Biochemist: The target is a virulence-associated E family protein from an unclassified Candidatus Cardinium.

Target sequence: MIMLVEKRPVVETEQKLVVDQGVNKEKTIKTKEMILQRTNQVSLISHLVSGFDPVNVEGNYQSKSSSRVSIYFGKVSKKWKFKCHQTDQEGDVFALWGYCYGLDYPTQLNDILEHMNRKLSLGL

Starting minibinder: QNYLRRLKKKLKKQQRKQQRKKNPMSNKEYFQDMLQWIQQNGGNGPPGDDDYEDDDDYYPDYTYTPTSSELAALAAAFAAALAAA

The predicted pose of the binder on its target:
Amino acid sequence: MIMLVEKRPVVETEQKLVVDQGVNKEKTIKTKEMILQRTNQVSLISHLVSGFDPVNVEGNYQSKSSSRVSIYFGKVSKKWKFKCHQTDQEGDVFALWGYCYGLDYPTQLNDILEHMNRKLSLGL
Amino acid sequence: QNYLRRLKKKLKKQQRKQQRKKNPMSNKEYFQDMLQWIQQNGGNGPPGDDDYEDDDDYYPDYTYTPTSSELAALAAAFAAALAAA
């Protein structure tokens, strides 16, 4: 429809269609397992802190939030975990993601998973 | 209901703590256990939520220095885990 193109509707129509498609993707429930099928804990931690070295079963690093965090491999859980000694916050890599990006892990896990998907382009 | 569930978790946690005190691991054994886990299961850990508190997970004074062969094996295990994802 050439009239729509000439009247500025092309940009609005294309933007509206893109937004509608993006909104539909946000309705899919994501899980920790789905995230870890597309990436891994070492890659997630490497995104969040500077200089992560997984050969160190415990290390102290500068996070994206400018806090220093201890990153360690859990003896019992067999998962990478973090602890911030300043705030006593701790948890798994999803909690670390929330800590770095200002998302509250206990109440915003779905927001964390969606943010991971967008930020890392996981295609979920 | 919630009280009984939390009490059962506390008792199970105490039992695991007592078993670990009977059979402590050296820092070398912890490194090798991590390497074996990653070789067998990839770098992602077990799926799902874990009810357990992580007070026994933490390594406040880790001092083991891996051998060159162990470091190469760990690097290979991570590379294999990334390729399988």
């Amino acid at each position: 429809m050439i009239m729509l193109v000439e009247k500025r509707p092309v940009v609005e129509t294309e933007q509206k269609l893109v937004v509608d498609q993006g909104v539909n993707k946000e309705k899919t429930i994501k899980t920790k397992e789905m995230i870890l099928q597309r990436t891994n804990q070492v890659s997630l931690i490497s995104h969040l802190v500077s200089g992560f070295d997984p050969v160190n079963v415990e290390g102290n690093y500068q996070s994206k939030s400018s806090s220093r965090v201890s990153i360690y491999f859990g003896k019992v859980s067999k998962k990478w975990k973090f602890k911030c000694h300043q705030t006593d916050q701790e948890g798994d890599v999803f909690a670390l993601w929330g800590y770095c990006y200002g998302l509250d892990y206990p109440t915003q896990l779905n927001d964390i998973l969606e943010h991971m998907n967008r930020k890392l382009s996981l295609g979920l | 209901q919630n009280y009984l569930r939390r009490l059962k978790k506390k008792l199970k946690k105490q039992q695991r703590k007592q078993q670990r005190k009977k059979n402590p691991m050296s820092n070398k054994e912890y490194f090798q256990d991590m390497l074996q886990w990653i070789q067998q299961n990839g770098g992602n850990g077990p799926p799902g939520d874990d009810d357990y508190e992580d007070d026994d997970d933490y390594y406040p004074d880790y001092t083991y220095t891996p051998t060159s062969s162990e470091l190469a094996a760990l690097a290979a295990a991570f590379a294999a885990a990334l390729a399988a994802a």

Structural biologist: All structures and binding outcomes here are computed predictions, not measurements.

Biochemist: Is binding preserved, improved or reduced with phenylalanine in place of the binder's Trp37 and leucine in place of Phe78?

Structural biologist: Preserved, in the prediction, so the start remains the running best. Trp37, in helix 2, lay against target Phe73 and Lys78, and Phe78, in helix 3, against target Val42 and Pro54. This design cannot be placed reliably, so its new contacts are unknown.

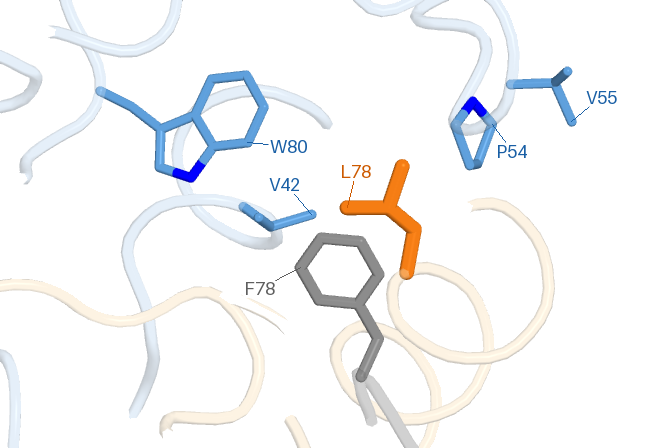
Leucine (orange) in place of Phe78 (gray), with target Val42, Pro54, Val55 and Trp80 in blue. Only one of the repeated predictions is pictured each time, with dashes for its possible hydrogen bonds; a bond that most other predictions lack is treated as absent in the text.

Biochemist: Does serine in place of Tyr30, with leucine in place of Phe78, weaken or strengthen binding?

Structural biologist: Neither; predicted binding is steady, and neither edit is kept. Serine, in helix 2, touches target Lys75 as tyrosine did. Leucine keeps target Pro54 and trades Val42 for Val55, still on a hydrophobic surface.

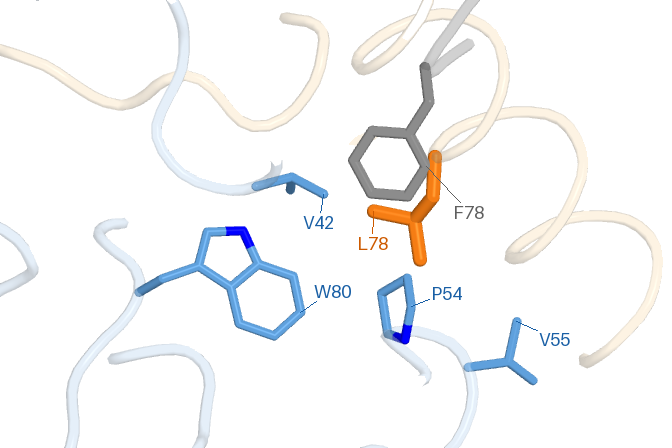
Leucine in place of Phe78, near target Val42, Pro54 and Val55.

Biochemist: Would ordering glutamine in place of Asn44 and leucine in place of Phe78 give me a better binder?

Structural biologist: No, an equivalent one is predicted, so the start stays. Loop residue Asn44 hydrogen-bonded to the target backbone at Leu36, Thr39 and Gln41; the longer glutamine side chain keeps the bonds to Leu36 and Thr39. Leucine retains target Pro54 but loses Val42.

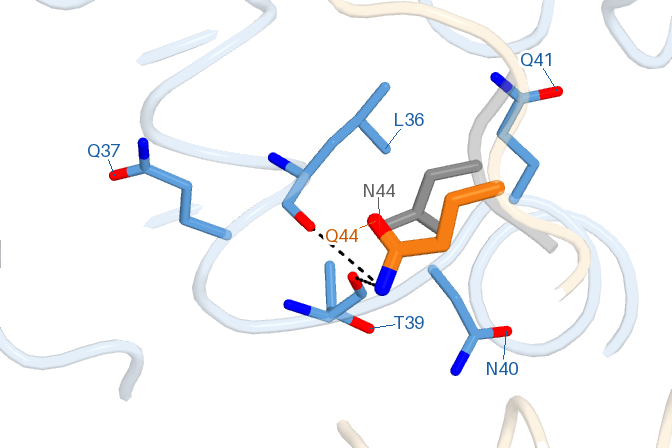
Glutamine in place of Asn44, beside target Leu36, Thr39, Asn40 and Gln41.

Biochemist: How does binding fare with phenylalanine in place of Trp37 and alanine in place of Pro47?

Structural biologist: It is predicted to improve, making this the running best. Phenylalanine keeps target Phe73 and Lys78, while alanine, in the loop, touches target Lys32 as well as Glu33. Binder Gly43 gains backbone hydrogen bonds with target Gln41 and Val42. Removing proline's constraint may help the loop settle, though neither edit appears alone.

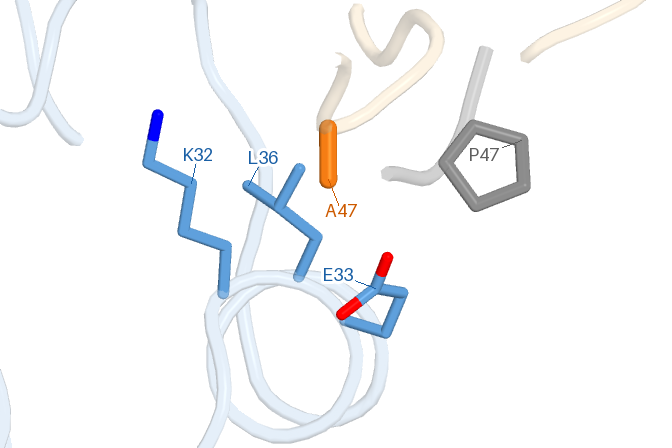
Alanine in place of Pro47, near target Lys32, Glu33 and Leu36.

Biochemist: Does leucine in place of Tyr52, with glutamate in place of Leu82, weaken or strengthen binding?

Structural biologist: It weakens predicted binding greatly, and both edits are dropped. Loop residue Tyr52 rested on target Tyr105 and Pro106, and Leu82, in helix 3, on target Val42 and Ser43. No dependable arrangement emerges; losing the ring or putting a charge beside valine could be responsible.

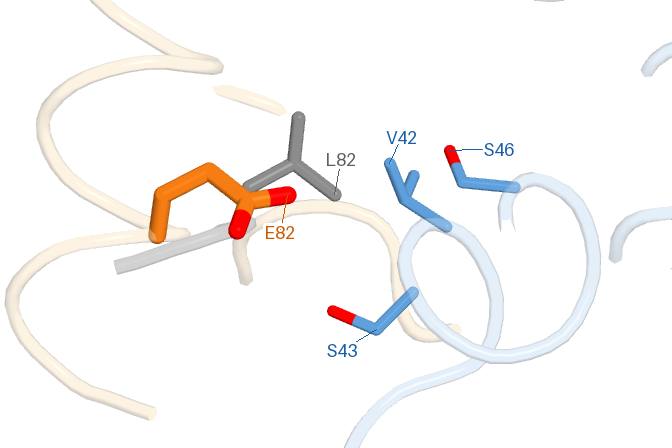
Glutamate in place of Leu82, overlaid on the earlier pose near target Val42, Ser43 and Ser46.

Biochemist: Would proline in place of Asp51 and tyrosine in place of Glu53 give me a better binder?

Structural biologist: Yes, by prediction, and it becomes the running best. Neither loop acid had a lasting contact. Proline now sits against target Gly91, Asp92 and Tyr105, while tyrosine finds no steady partner. The added packing, or less negative charge near target Asp92, may help.

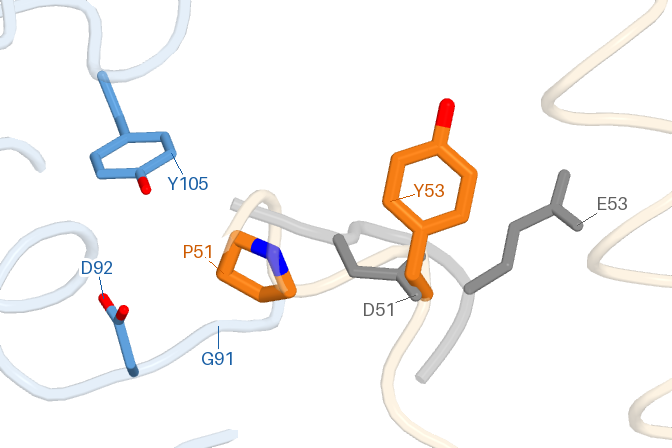
Proline in place of Asp51 and tyrosine in place of Glu53, with target Gly91, Asp92 and Tyr105.

Biochemist: Is binding preserved, improved or reduced with tryptophan in place of Phe37, phenylalanine in place of Ile38, glutamine in place of Asn44 and glycine in place of Asp49?

Structural biologist: Sharply reduced, in the model, so none is kept. Tryptophan holds the same partners, Phe38 adds target Phe73 to Trp80, and glycine's backbone bonds to target Lys32. However, position 44 loses its bond to target Thr39, and binder Gly43 and Pro46 lose backbone bonds. The bulkier residues may displace the loop.

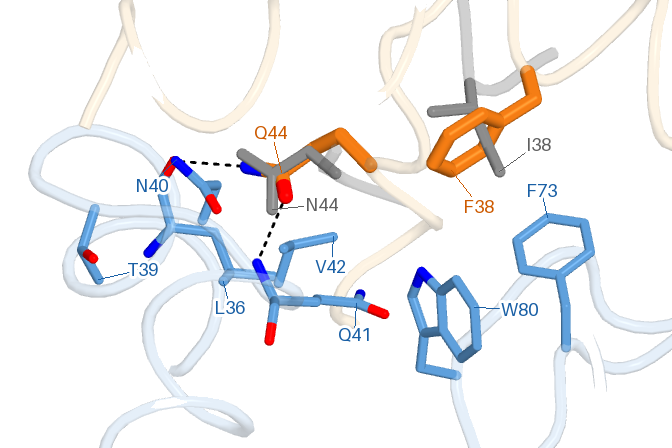
Glutamine in place of Asn44 and phenylalanine in place of Ile38, with target Leu36, Thr39, Phe73 and Trp80.

Biochemist: Does alanine in place of Asp54, with leucine in place of Asp57, weaken or strengthen binding?

Structural biologist: It weakens modelled binding, so the running best stands. In the loop, Asp54 formed salt bridges with target Lys79 and Lys81, while Asp57 only grazed target Tyr72. Neither replacement holds a contact, and the binder shifts, plausibly because the charge pairing is gone.

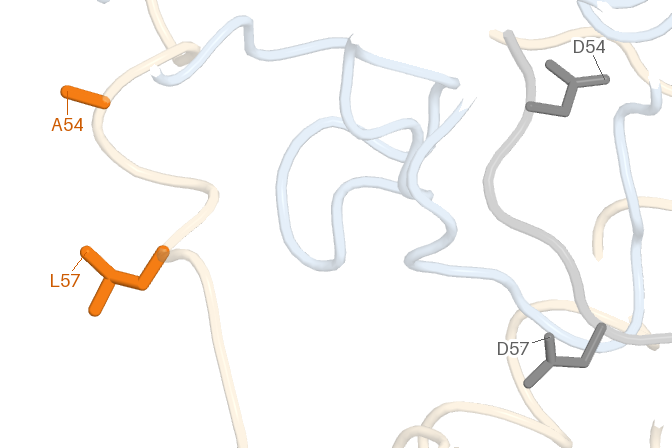
Leucine in place of Asp57 and alanine in place of Asp54, with the old binder overlaid on the new pose.

Biochemist: Would I get a better binder with phenylalanine in place of Asn2, glutamine in place of Asn44, valine in place of Pro46 and leucine in place of Phe78?

Structural biologist: No, a much worse one is predicted, and it is set aside. Position 2 stays off the target, while glutamine and valine largely preserve the loop's hydrogen bonds. Leucine loses target Phe52 and Trp80, which Phe78 reaches in the running best, and binder Ala81 and Leu82 also lose packing. Helix 3 may be less well seated.

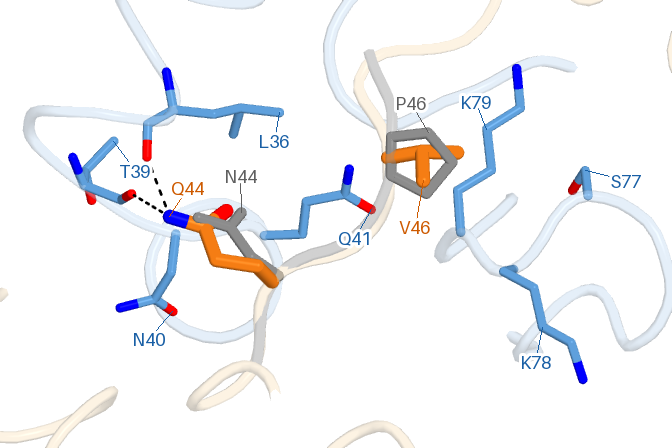
Glutamine in place of Asn44 and valine in place of Pro46, with target Leu36, Thr39, Gln41 and Lys78.

Biochemist: What happens to binding with tryptophan in place of Phe37 and isoleucine in place of Asp56?

Structural biologist: Predicted binding falls steeply, so neither carries forward. Tryptophan keeps target Phe73 and Lys78. Loop residue Asp56 hydrogen-bonded to the target backbone from Lys75 to Ser77 and paired with target Lys81. Isoleucine's side chain can do neither and makes no stable contact, a likely source of the loss.

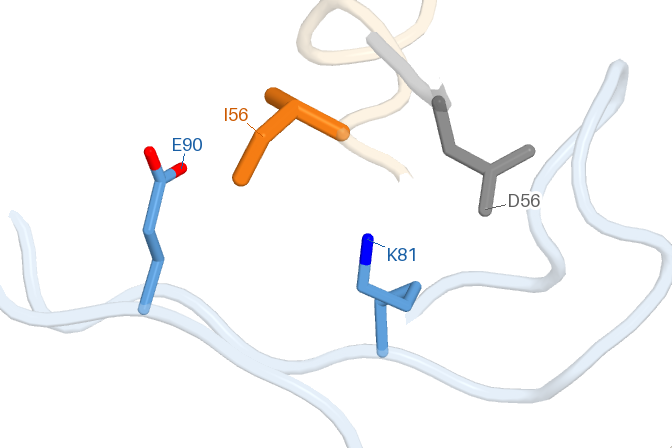
Isoleucine in place of Asp56, with the old binder overlaid on the new pose near target Lys81 and Glu90.

Biochemist: Does tryptophan in place of both Ala47 and Asp50 weaken or strengthen binding?

Structural biologist: It weakens computed binding severely, and both are discarded. Ala47 lay against target Lys32 and Glu33, and Asp50 brushed target Tyr105. The new placement is uncertain, but such large rings may crowd the loop.

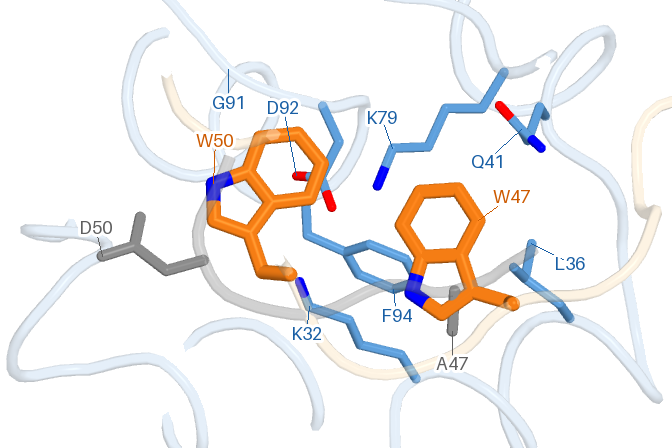
Tryptophan in place of Ala47 and Asp50, with target Lys32, Leu36, Lys79 and Asp92.

Biochemist: Would ordering arginine in place of both Lys8 and Lys9, asparagine in place of Gln40 and glycine in place of Asn41 give me a better binder?

Structural biologist: Yes, a better one is predicted, and it becomes the running best. None of the old residues held the target, and among the new ones only Gly41 skims target Asn40. Elsewhere, binder Tyr30 gains target Phe73 and binder Asp33 pairs with target Lys78, while some loop hydrogen bonds go. The benefit may be indirect, perhaps from glycine easing the turn after helix 2.

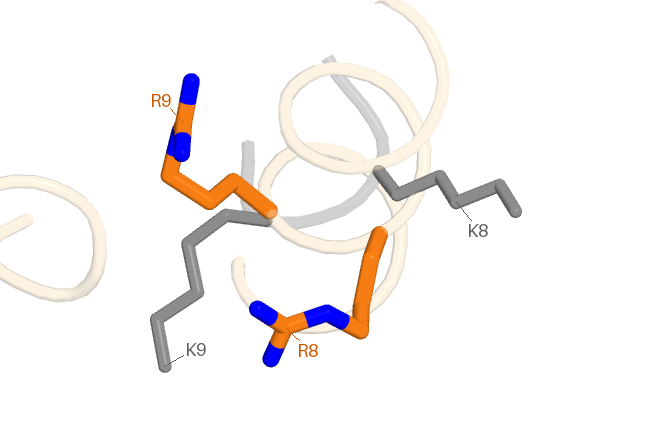
Arginine in place of Lys8 and Lys9, with the old binder overlaid on the new pose.

Biochemist: Is binding preserved, improved or reduced with phenylalanine in place of Tyr30, aspartate in place of Asn44, threonine in place of Asp56 and isoleucine in place of Ala81?

Structural biologist: Greatly reduced, by prediction, so the running best stays. Tyr30 bonded to the backbone of target Phe73, Asn44 touched target Asn40, Asp56 paired with target Lys81, and Ala81's backbone bonded to target Asn40 and Ser43. Losing tyrosine's hydroxyl or Asp56's charge could matter, but there is no trustworthy structure to tell.

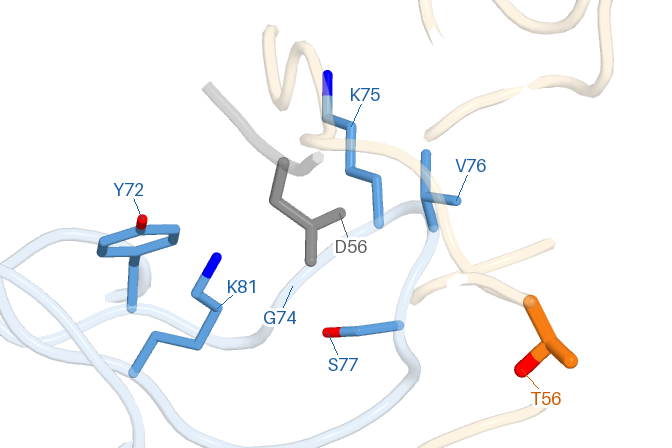
Threonine in place of Asp56, overlaid on the earlier pose near target Lys75, Val76, Ser77 and Lys81.

Biochemist: Does arginine in place of Lys13, with glycine in place of Asn27, weaken or strengthen binding?

Structural biologist: It strengthens predicted binding, and both edits join the running best. These positions, in helices 1 and 2, have no persistent target contact before or after. Binder Tyr58 gains a hydrogen bond to target Glu58, but the contacts do not explain how the edits help.

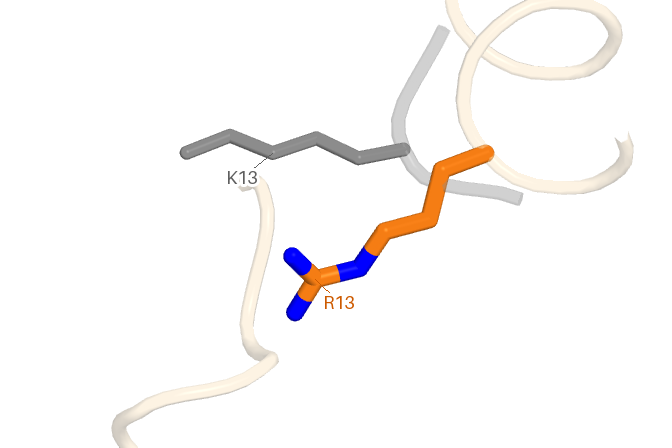
Arginine in place of Lys13, with no target residue nearby.

Biochemist: Would histidine in place of Asp54 and proline in place of Leu74 give me a better binder?

Structural biologist: No, a far worse one is expected, so both are dropped. Asp54 by now only brushes target Lys81, and histidine finds no partner. Leu74 covered target Pro54 and Val55, whereas proline scarcely reaches Val55. The binder shifts and its Tyr30 loses packing, possibly because proline distorts helix 3.

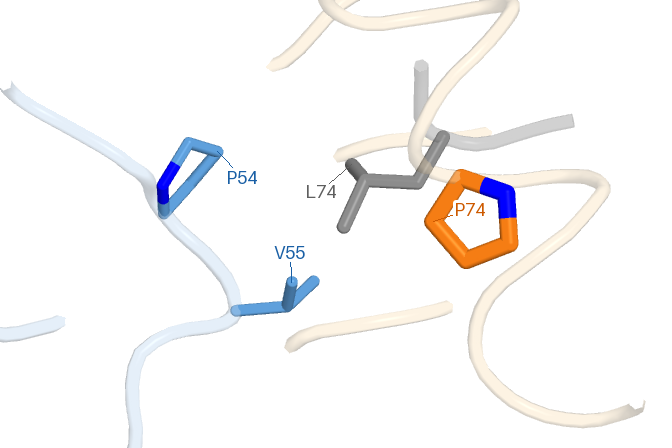
Proline in place of Leu74, beside target Pro54 and Val55.

Biochemist: How does binding fare with valine in place of Asn44 and glycine in place of Ala81?

Structural biologist: It is much reduced in the prediction, and neither is kept. Both original residues met target Asn40, and Ala81 also bonded to target Ser43. The complex is too uncertain to read, but branched valine may suit the loop poorly, and glycine may loosen helix 3.

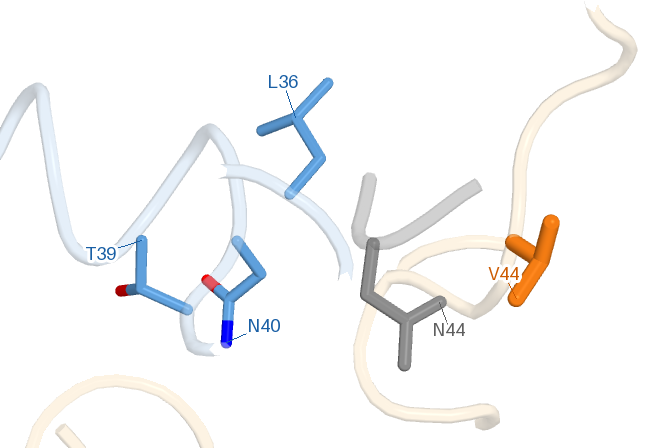
Valine in place of Asn44, overlaid on the earlier pose near target Leu36, Thr39 and Asn40.

Biochemist: Do alanine in place of Tyr30, leucine in place of Asp55, methionine in place of Leu71 and phenylalanine in place of Leu74 weaken or strengthen binding?

Structural biologist: They weaken predicted binding drastically, leaving the running best unchanged. Tyr30 nestled against target Val57, Phe73 and Lys75, and Leu74 against target Pro54 and Val55; Asp55 and Leu71 made only glancing contact. Losing the tyrosine ring or crowding position 74 could explain it, though no reliable placement is available.

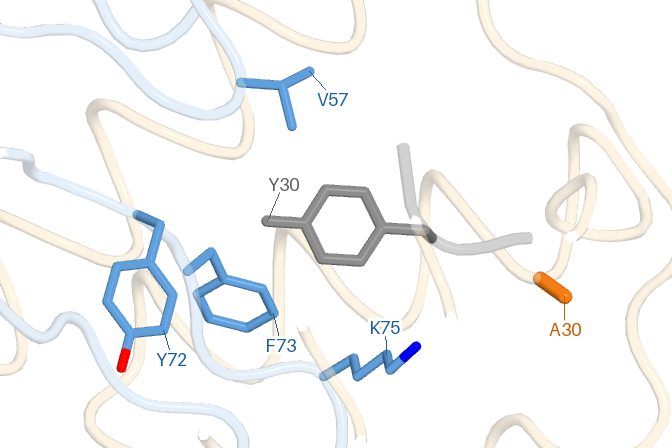
Alanine in place of Tyr30, overlaid on the earlier pose near target Val57, Phe73 and Lys75.

Biochemist: Which design is best overall?

Structural biologist: The one carrying Arg8, Arg9, Arg13, Gly27, Phe37, Asn40, Gly41, Ala47, Pro51 and Tyr53. It is predicted to bind far better than the start, with a confidently modelled interface.

Its sequence: QNYLRRLRRKLKRQQRKQQRKKNPMSGKEYFQDMLQFIQNGGGNGPAGDDPYYDDDDYYPDYTYTPTSSELAALAAAFAAALAAA

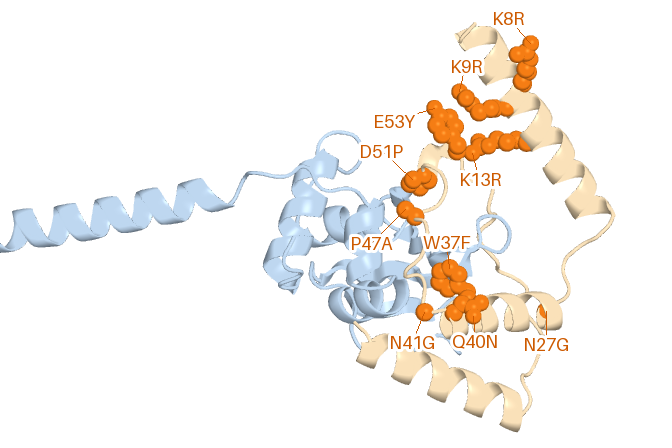
The final complex, with the target pale blue, the binder pale orange and side chains that differ from the start as orange spheres.

Biochemist: What does this target want from a binder?

Structural biologist: The predictions favor hydrophobic cover over target Val42, Pro54, Val55, Val57, Phe73 and Trp80. The binder supplies it with aromatics at 30, 37 and 78, and Met34, Ile38 and Leu74 around them, while its acidic Asp33 pairs with target Lys78. In the loop, they favor glycines at 42 and 43 for backbone bonding, an amide at 44, a small residue at 47 and proline at 51. Aspartates at 54 and 56 seem worth keeping, although their salt bridges belong to intermediate designs.

They disfavor stripping those acids, loading the loop with bulky rings, and putting proline, glycine or a charge on the contact face of helix 3. Since the edits all come in groups, each single-position preference remains an inference.